Reading the interface between a nanobody and a GntR-family regulator

The target is a GntR-family transcriptional regulator from Coriobacteriales, or possibly one domain of it: MNALDAICATPLDKTSDVPLYLQLKLRLMGLIATHAFDGQTPLPAEADICRALGLSRSTVRRCFRDLVDEGRVVRRRGKGTFVARYQQGRTTDVALNFSARMEALGKAPSSRILSLRQVPGTEVLRHRLRLGEKDGALWEVRRLRIADGVPMEINTAYVPTSVCPALTRGRLERSLYACVAEDAGLLPTYEDAYLEAVVLDAAEADALDQVRGAPGIRVVRTTYDADMVPFEVAVLVRRADKNRLHLRLGPSGSEVMLDVT

The starting binder is a nanobody (VHH): EVQLVESGGGLVQAGGSLRLFCAASGFTVSSYEIAWLRQAPGKRREWVALINPQGNTYYADSVKDRFTISRDNAKNTVSLQMNSLKPEDTAIYFCARISDDSRALWGQGTQVTVSS

Computed backbone of the complex, before any changes:
């Protein structure tokens, strides 16, 4: 499958509130993250993308300008536009993902299921998952993430029941993402997240062996498959005393690194 | 660098056999769930088989009793033995590393074509 076919496999959603240039940008970022581009072959020309997706030149130009400005792609005179080297094999996964973080630290991750239930979901959750009122409920999966016996993070995942109709605690003991792959053929390919400081509520503090009112870090993550279809919103709550982020800013861009305590 | 590389695809006659390999670098295959998925032209990706860290294996109904997933920890590879192949098995086959809360890692895939 060539790069143009991958980019243009599905149309963009012209009825969405998300601008088309941003939809294209998110799709390209997802394809870069899955190594769909080998880094030695240029990305398709902007004109080819315009033609294949029915987009204006200004839309595609803005998308590529943003990617260049953010250091995700580079233009090479006479050779085209290429995936930037620093985006391949990056360490940002350790900042957002518990298992990757624990492996980087040489610790053994584990989980305990706190609850599994179906909920209607809030309007915000349903919007992030592109669900309307006629679509079904969400699974709410709460798990405690543990490293070397120490509770580190509460993971609350929201997955449409249509993605995983027969989810059970037994299947979750194996893996939520394995269940999603088995039931829907979806793999977590792209993530969009933000982190914010919070105060742990009583239930969170108790689960994380913290005093009530202790500081925490909340991560709200939307997970997409290879076609940029969202299938999970995860709310991660971490105890702050065992989490630091180290930023290194330099001439070639920025890096987010975990600082281990 | 963390990678998965698939190999072993090719052209085979119906009723034949083929063995696919998934070589991992930058991580230990036995620490993760490793899956095979496939995508036929014009169709959605579908799951084929999975092996978990404990060595338990799981199969899609369409390939059960014909395909066998296995792991070689010494070589850090996962393989898929495909027997009694049918034209419907024609697809690009991908291996993927699945973890509980991380983006999947998957390779470029290997083409399997089963002629009638």
């Amino acid at each position: 499958m060539n790069a143009l076919d991958a980019i243009c496999a599905t149309p963009l959603d012209k009825t969405s509130d998300v601008p088309l240039y941003l939809q294209l940008k998110l799709r390209l970022m997802g394809l870069i993250a899955t190594h769909a581009f080998d880094g030695q072959t240029p990305l398709p020309a902007e004109a080819d993308i315009c033609r294949a997706l029915g987009l204006s030149r200004s839309t595609v130009r803005r998308c590529f300008r943003d990617l260049v400005d953010e250091g995700r792609v580079v233009r090479r005179r006479g050779k085209g536009t290429f995936v930037a080297r620093y985006q391949q094999g990056r360490t940002t996964d350790v900042a957002l993902n518990f298992s990757a973080r624990m492996e980087a630290l040489g610790k053994a991750p584990s989980s305990r299921i706190l609850s599994l239930r179906q909920v209607p979901g809030t309007e915000v959750l349903r919007h992030r998952l592109r669900l309307g009122e006629k679509d079904g409920a969400l699974w709410e999966v709460r798990r405690l993430r543990i490293a070397d016996g120490v509770p580190m993070e509460i993971n609350t995942a929201y997955v449409p029941t249509s993605v995983c109709p027969a989810l059970t605690r037994g299947r979750l003991e194996r893996s939520l993402y394995a269940c999603v792959a088995e039931d829907a053929g979806l793999l977590p390919t792209y993530e969009d997240a933000y982190l914010e400081a919070v105060v742990l509520d009583a239930a969170e503090a108790d689960a994380l062996d913290q005093v009530r009112g202790a500081p925490g870090i909340r991560v709200v993550r939307t997970t997409y498959d290879a076609d940029m279809v969202p299938f999970e919103v995860a709310v991660l709550v971490r105890r702050a005393d065992k989490n630091r982020l180290h930023l290194r800013l330099g001439p070639s861009g920025s890096e987010v690194m975990l600082d281990v305590t | 660098e963390v990678q998965l590389v698939e190999s072993g695809g090719g052209l085979v006659q119906a009723g034949g056999s083929l063995r696919l390999f998934c070589a991992a670098s930058g991580f230990t295959v036995s620490s993760y769930e490793i899956a095979w998925l496939r995508q036929a032209p014009g169709k959605r990706r579908e799951w084929v088989a999975l092996i978990n860290p404990q060595g338990n294996t799981y199969y899609a109904d369409s390939v059960k009793d014909r395909f066998t997933i296995s792991r070689d920890n010494a070589k850090n590879t996962v393989s898929l033995q495909m027997n009694s192949l049918k034209p419907e098995d024609t697809a690009i086959y991908f291996c993927a590393r699945i973890s509980d809360d991380s983006r999947a890692l998957w390779g470029q895939g290997t083409q399997v074509t089963v002629s009638s």

The modelled site includes a largely nonpolar stretch around the target's Tyr177, Leu187 and Pro188, the basic residues Arg143 and Arg145, and a segment running from Asn97 to Glu103. Every structure and binding outcome here comes from computation, and none has been measured. Residues are numbered sequentially along each chain, not by an antibody scheme. Each mutant is made from, and compared with, the working design, meaning the best one so far.

1. Ile98 in the binder's CDR3 rests against the target's Tyr177, Ala178 and Leu187, so what does p.Ile98Val do? Predicted binding is weaker. Valine keeps Tyr177 and Leu187 but misses Ala178, while the binder's Leu37 and Trp106 lose the target's Gly185 and Ala226, respectively. Being a carbon smaller, it probably fills this nonpolar patch less well.

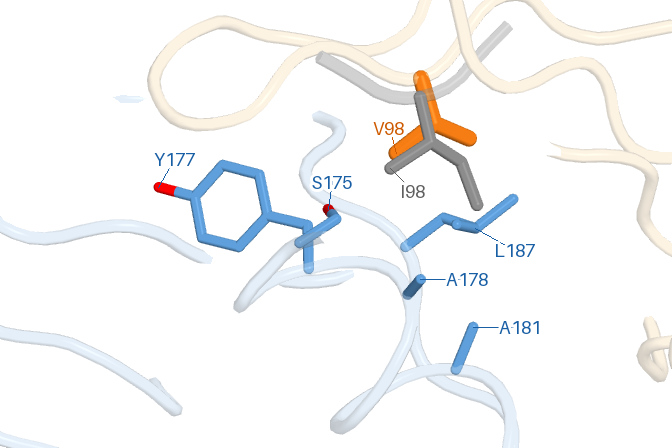
The p.Ile98Val site, with the old side chain gray, the new one orange, and target residues including Tyr177, Ala178 and Leu187 blue. Here and below, any dashes link polar atoms that lie close in one sampled model; the text goes by what most predictions agree on, which may be fewer bonds.

2. What happens when p.Glu33Asp shortens a CDR1 residue that hydrogen-bonds to the target's Ser175? The result is a predicted gain, and this mutant becomes the working design. Aspartate only grazes the target's Arg174, Ser175 and Ala178, so the contacts do not explain the improvement. A shorter side chain may simply be easier to accommodate.

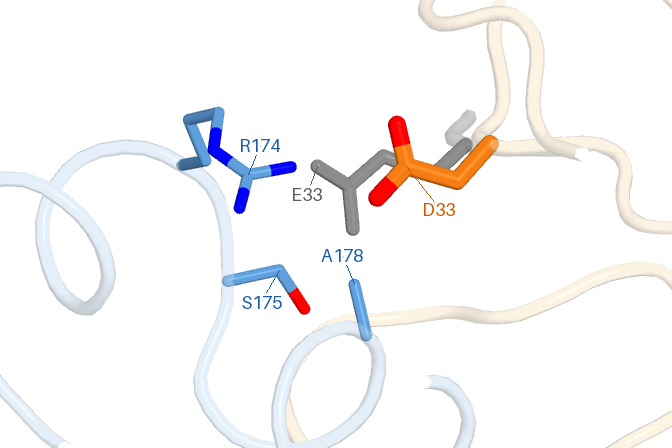
The p.Glu33Asp site beside the target's Arg174, Ser175 and Ala178.

3. CDR2's Leu50 makes only glancing contact with the target's Ala178 and Glu182; how does p.Leu50Val fare? It ranks far worse. No reliable binding arrangement emerges, which leaves the cause uncertain. Leucine's shape may support neighbouring binder residues in a way that valine's cannot.

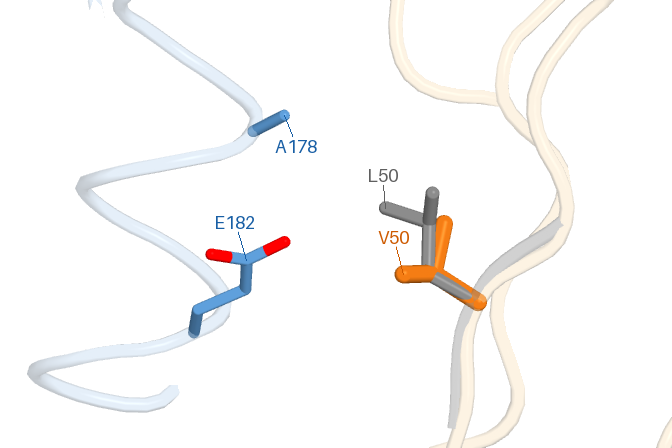
The p.Leu50Val mutant overlaid on the earlier pose, with the target's Ala178 and Glu182.

4. What follows from p.Arg97Leu, at a CDR3 position with no consistent target contact? A large predicted loss follows, and the mutant cannot be placed on the target with confidence. Arginine might help shape the loop, although the contacts offer no evidence for this.

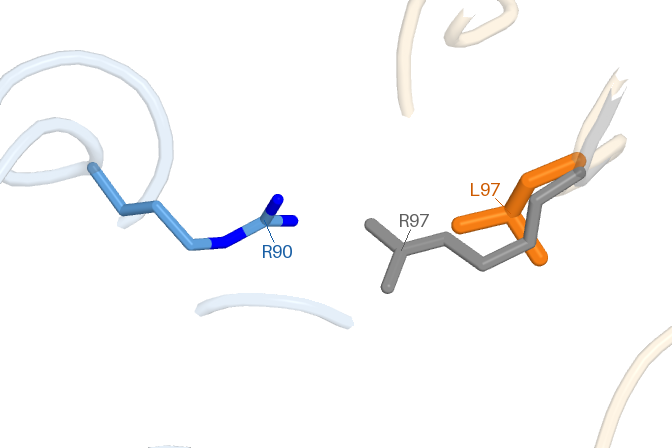
The p.Arg97Leu mutant overlaid on the earlier pose, with the target's Arg90.

5. Asp100 in CDR3 forms salt bridges with the target's Arg143 and Arg145 and hydrogen-bonds to its Leu176 backbone. Does p.Asp100Glu change the ranking? It stays about level, and the working design keeps aspartate. Glutamate gives up the backbone bond but preserves the salt bridges, which seems sufficient in this setting.

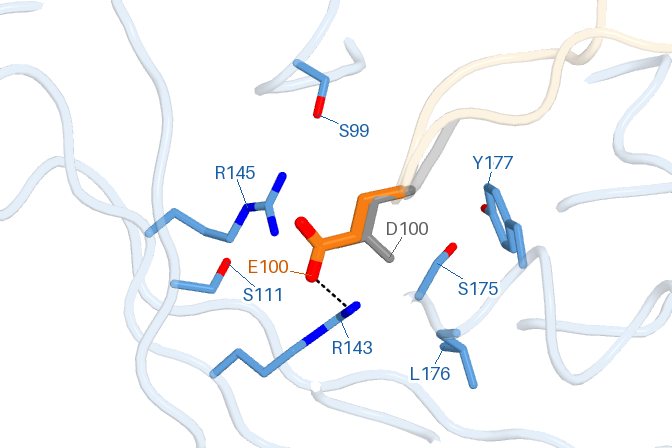
The p.Asp100Glu site with the target's Arg143, Arg145 and Leu176.

6. How about p.Asp100Thr, which puts a neutral side chain opposite those same target arginines? This mutant underperforms in silico. Threonine hydrogen-bonds to the target's Ser99, but the salt bridges and the Leu176 bond disappear. A hydroxyl is probably a poor substitute for a carboxylate beside so much positive charge.

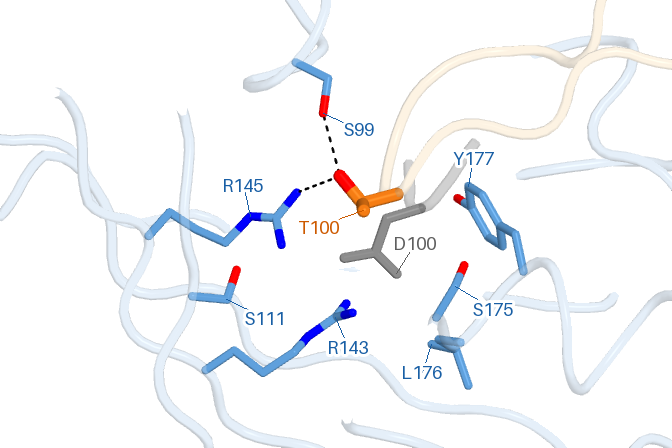
The p.Asp100Thr site with the target's Ser99, Arg143 and Arg145.

7. What does p.Leu50Trp do in CDR2, where leucine skims the target's Ala178 and Glu182? Predicted binding is much weaker. Tryptophan lies against the target's Ala178 and Ala181, but the binder's Leu37, Trp47 and Ala96 lose their respective contacts with the target's Gly185, Glu182 and Leu187. The large ring may prop the surfaces apart; together with the valine result, this suggests a narrow shape preference.

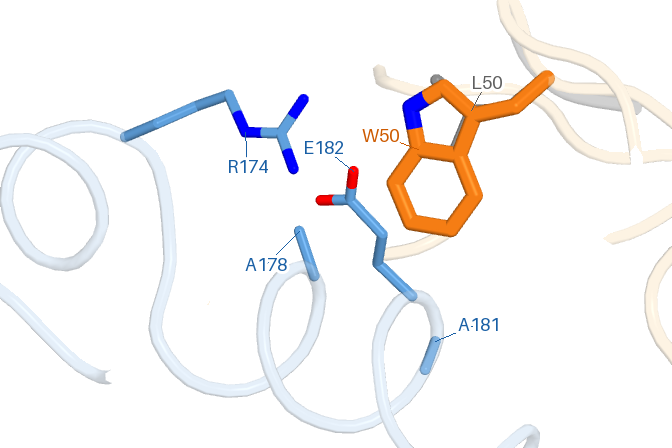
The p.Leu50Trp site with the target's Ala178, Ala181 and Glu182, the old binder overlaid on the new pose.

8. The binder's Asp33 sits lightly against the target's Arg174, Ser175 and Ala178; what comes of p.Asp33Trp? The mutant is expected to be a far weaker binder. Tryptophan presses on those residues and hydrogen-bonds to the Arg174 backbone, and CDR3 gains hydrogen bonds too. However, the binder's Leu37, Ala96 and Trp106 each lose packing, so local bulk plausibly compromises the wider fit.

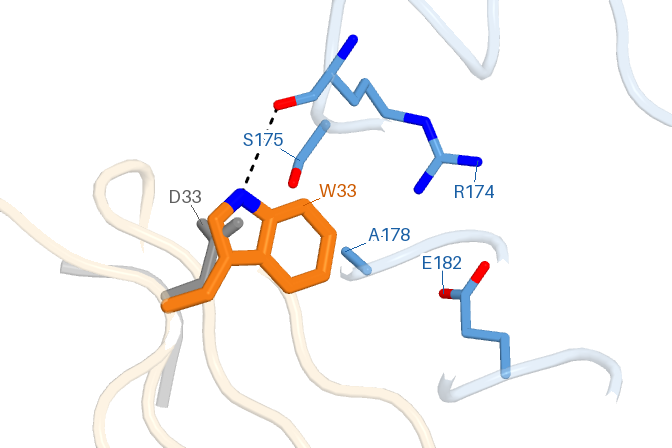
The p.Asp33Trp site with the target's Arg174, Ser175 and Ala178.

9. Ala104 in CDR3 nestles against the target's Leu187 and Pro188, with a backbone-to-backbone hydrogen bond to the proline. How does p.Ala104Asn rank? It ranks far worse, with no dependable model of the complex. Asparagine is larger and polar, and may not fit where the backbones approach so closely.

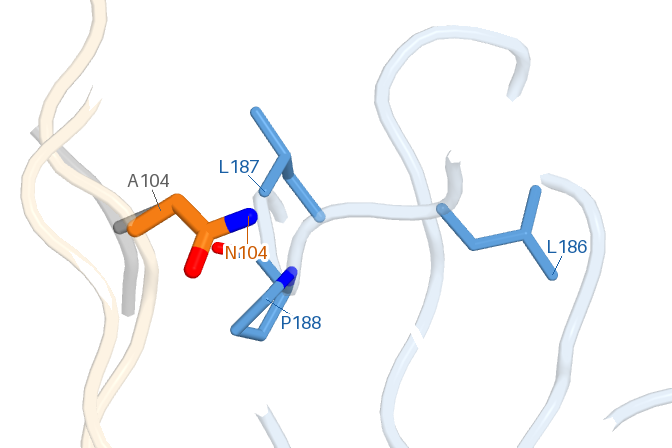
The p.Ala104Asn mutant overlaid on the earlier pose, with the target's Leu187 and Pro188.

10. And p.Ala104Val, which offers the target's Leu187 and Pro188 a nonpolar replacement for alanine? The predicted loss is again large, and the binder's placement is uncertain. Since polar and nonpolar replacements fare alike, size is the likelier constraint.

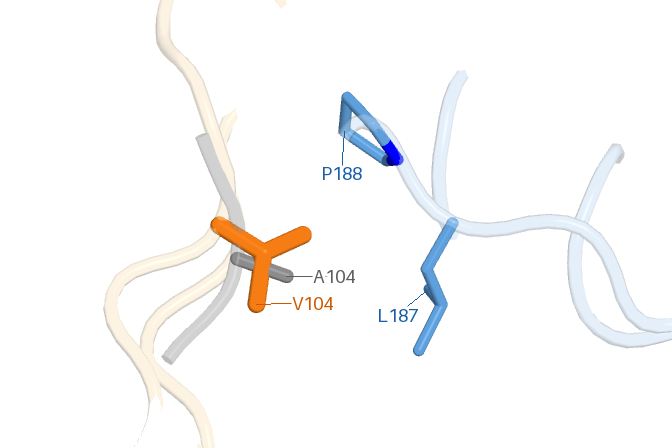
The p.Ala104Val site with the target's Leu187 and Pro188.

11. CDR3's Asp101 hydrogen-bonds with the target's Asn97, Phe98 and Ser99 and forms a salt bridge with its Arg145, though the target's like-charged Glu153 is close. What does reversing the charge with p.Asp101Arg bring? Predicted binding falls sharply. The binder shifts, and arginine pairs with the target's Glu103, keeping the Asn97 bond but not those to Phe98 and Ser99. The binder's Asp100 also loses its bridge to Arg145, suggesting that the reversal disrupts a shared polar network.

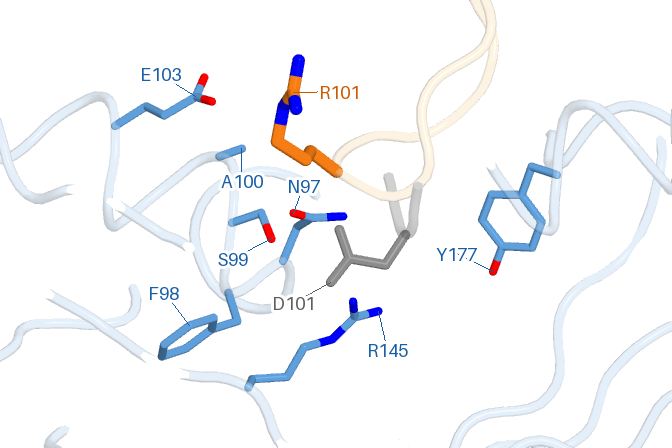
The p.Asp101Arg site with the target's Asn97, Ser99, Glu103 and Arg145.

12. Arg103 in CDR3 forms a salt bridge with the target's Asp93 and lies along its Pro188, Thr189 and Glu191. What does removing the charge with p.Arg103Leu bring? This mutant outperforms the working design in silico and replaces it. Leucine packs against all those residues and the target's Tyr190. The binder shifts, and its Asp100 engages the target's Ser175 and Leu176 more closely while losing the Arg145 bridge. Hydrogen bonds from the binder's Tyr32 to the target's Glu103, and from its Asp101 to the target's Phe98, also go. Better packing and the new seating may outweigh these losses.

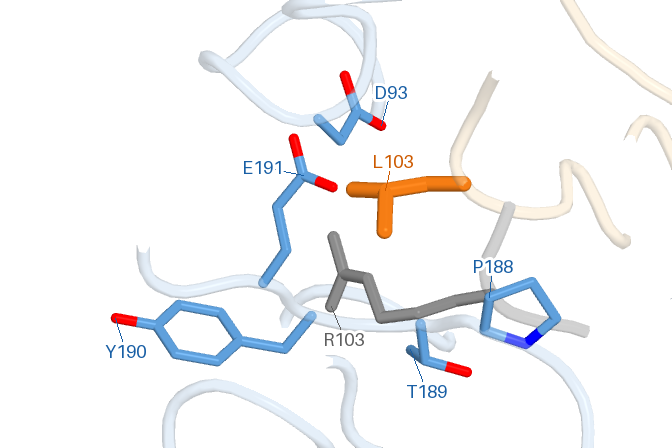
The p.Arg103Leu site with the target's Asp93 and Pro188 through Glu191.

13. Does p.Ser31Thr matter, at a CDR1 position that just brushes the target's Glu103? Predicted binding is essentially unchanged, so serine stays. Threonine finds no lasting partner, and although the binder's Asp101 loses packing with the target's Phe98, position 31 appears peripheral.

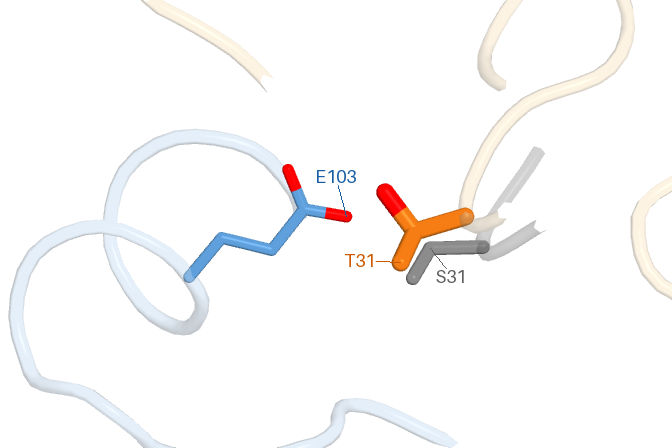
The p.Ser31Thr site with the target's Glu103.

14. The binder's Asp100 now pairs with the target's Arg143 and hydrogen-bonds to its Ser175 and the backbone of Leu176 and Tyr177. How does p.Asp100Glu fare in this setting? It ranks worse. Glutamate bridges to the target's Arg143 and Arg145 but drops those hydrogen bonds, and the binder's Asp101 loses contacts with the target's Phe98 and Ser99. The earlier tolerance probably ends because the shifted pose relies more on aspartate's exact reach.

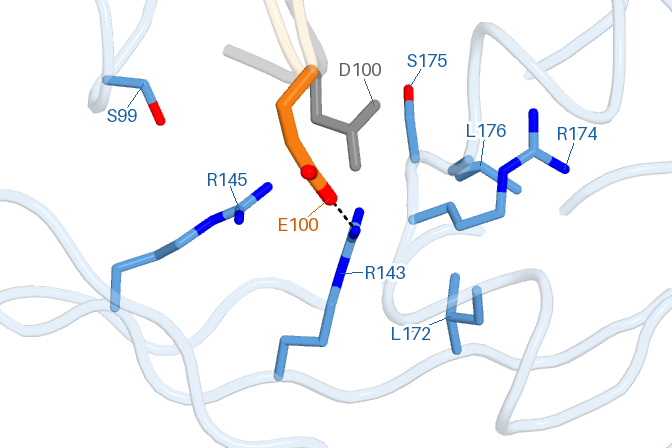
The p.Asp100Glu site with the target's Arg143, Arg145, Ser175 and Leu176.

15. What if p.Asp100Tyr puts an aromatic ring in place of that same aspartate and its polar contacts? The mutant is expected to be a weaker binder. Tyrosine leans on the target's Ser111, Arg145 and Ser175, without aspartate's salt bridge or hydrogen bonds. Gains elsewhere, including a bridge from the binder's Arg45 to the target's Asp225, apparently do not compensate.

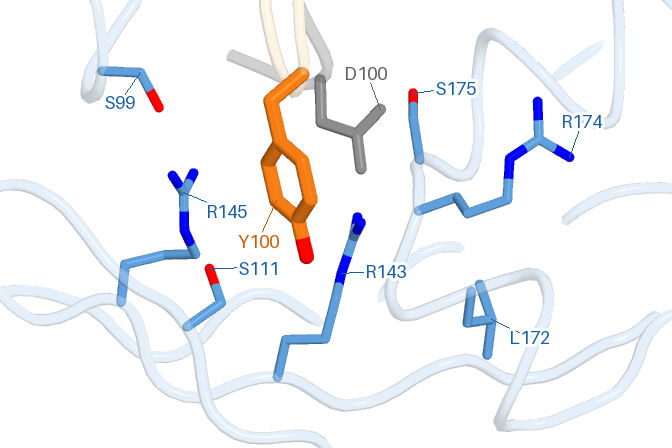
The p.Asp100Tyr site with the target's Ser111, Arg145 and Ser175.

16. With the binder's Ile98 now touching the target's Tyr177 and Leu187, what is the effect of p.Ile98Val? It is a predicted loss once more. Valine retains these partners, but the binder's Ala96 loses the target's Leu187, and its Trp106 again loses the target's Ala226. Isoleucine may therefore help seat the surrounding nonpolar surface.

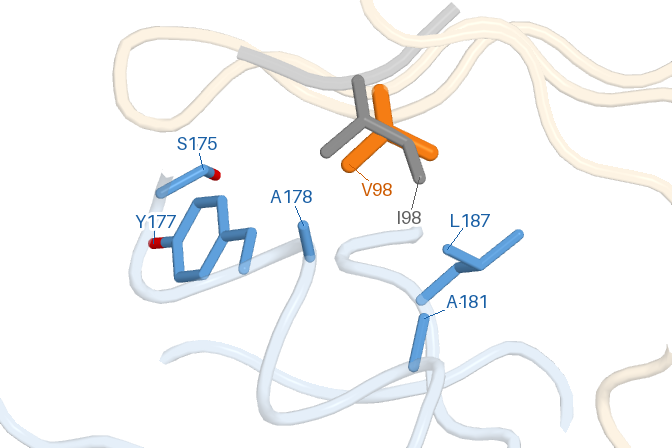
The p.Ile98Val site with the target's Tyr177, Ala178 and Leu187.

The best design overall carries p.Glu33Asp and p.Arg103Leu. It ranks far better than the starting nanobody, and its interface is predicted with moderate confidence. Its sequence is: EVQLVESGGGLVQAGGSLRLFCAASGFTVSSYDIAWLRQAPGKRREWVALINPQGNTYYADSVKDRFTISRDNAKNTVSLQMNSLKPEDTAIYFCARISDDSLALWGQGTQVTVSS

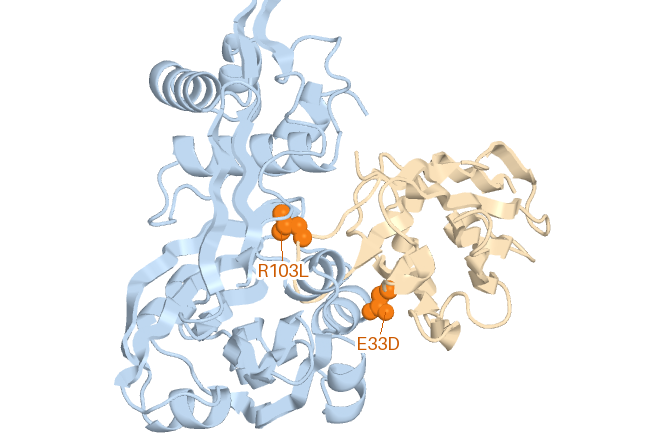
The whole final complex, with the target pale blue, the binder pale orange, and the changed side chains Asp33 and Leu103 as orange spheres.

The predictions favor a binder whose CDR3 combines polar anchoring with close nonpolar packing. Aspartates suit binder positions 100 and 101, where they pair with the target's Arg143 and Arg145 and hydrogen-bond to nearby serines and backbone. Along the target's Tyr177 and its Leu187 to Glu191 stretch, the preferred binder residues are isoleucine at 98, leucine at 103 and a small alanine at 104. The framework's Leu37, Trp47 and Trp106 extend the modelled packing, though no mutant tests them directly.

The predictions also favor keeping the binder's short Asp33, medium-sized Leu50 and Arg97, despite their scant target contact. They argue against tryptophan at 33 or 50, valine at 50 or 98, larger residues at 104, a longer or neutral residue at 100, and a positive charge at 101. On this target, a new local contact counts for little if the surrounding interface loosens to make room for it.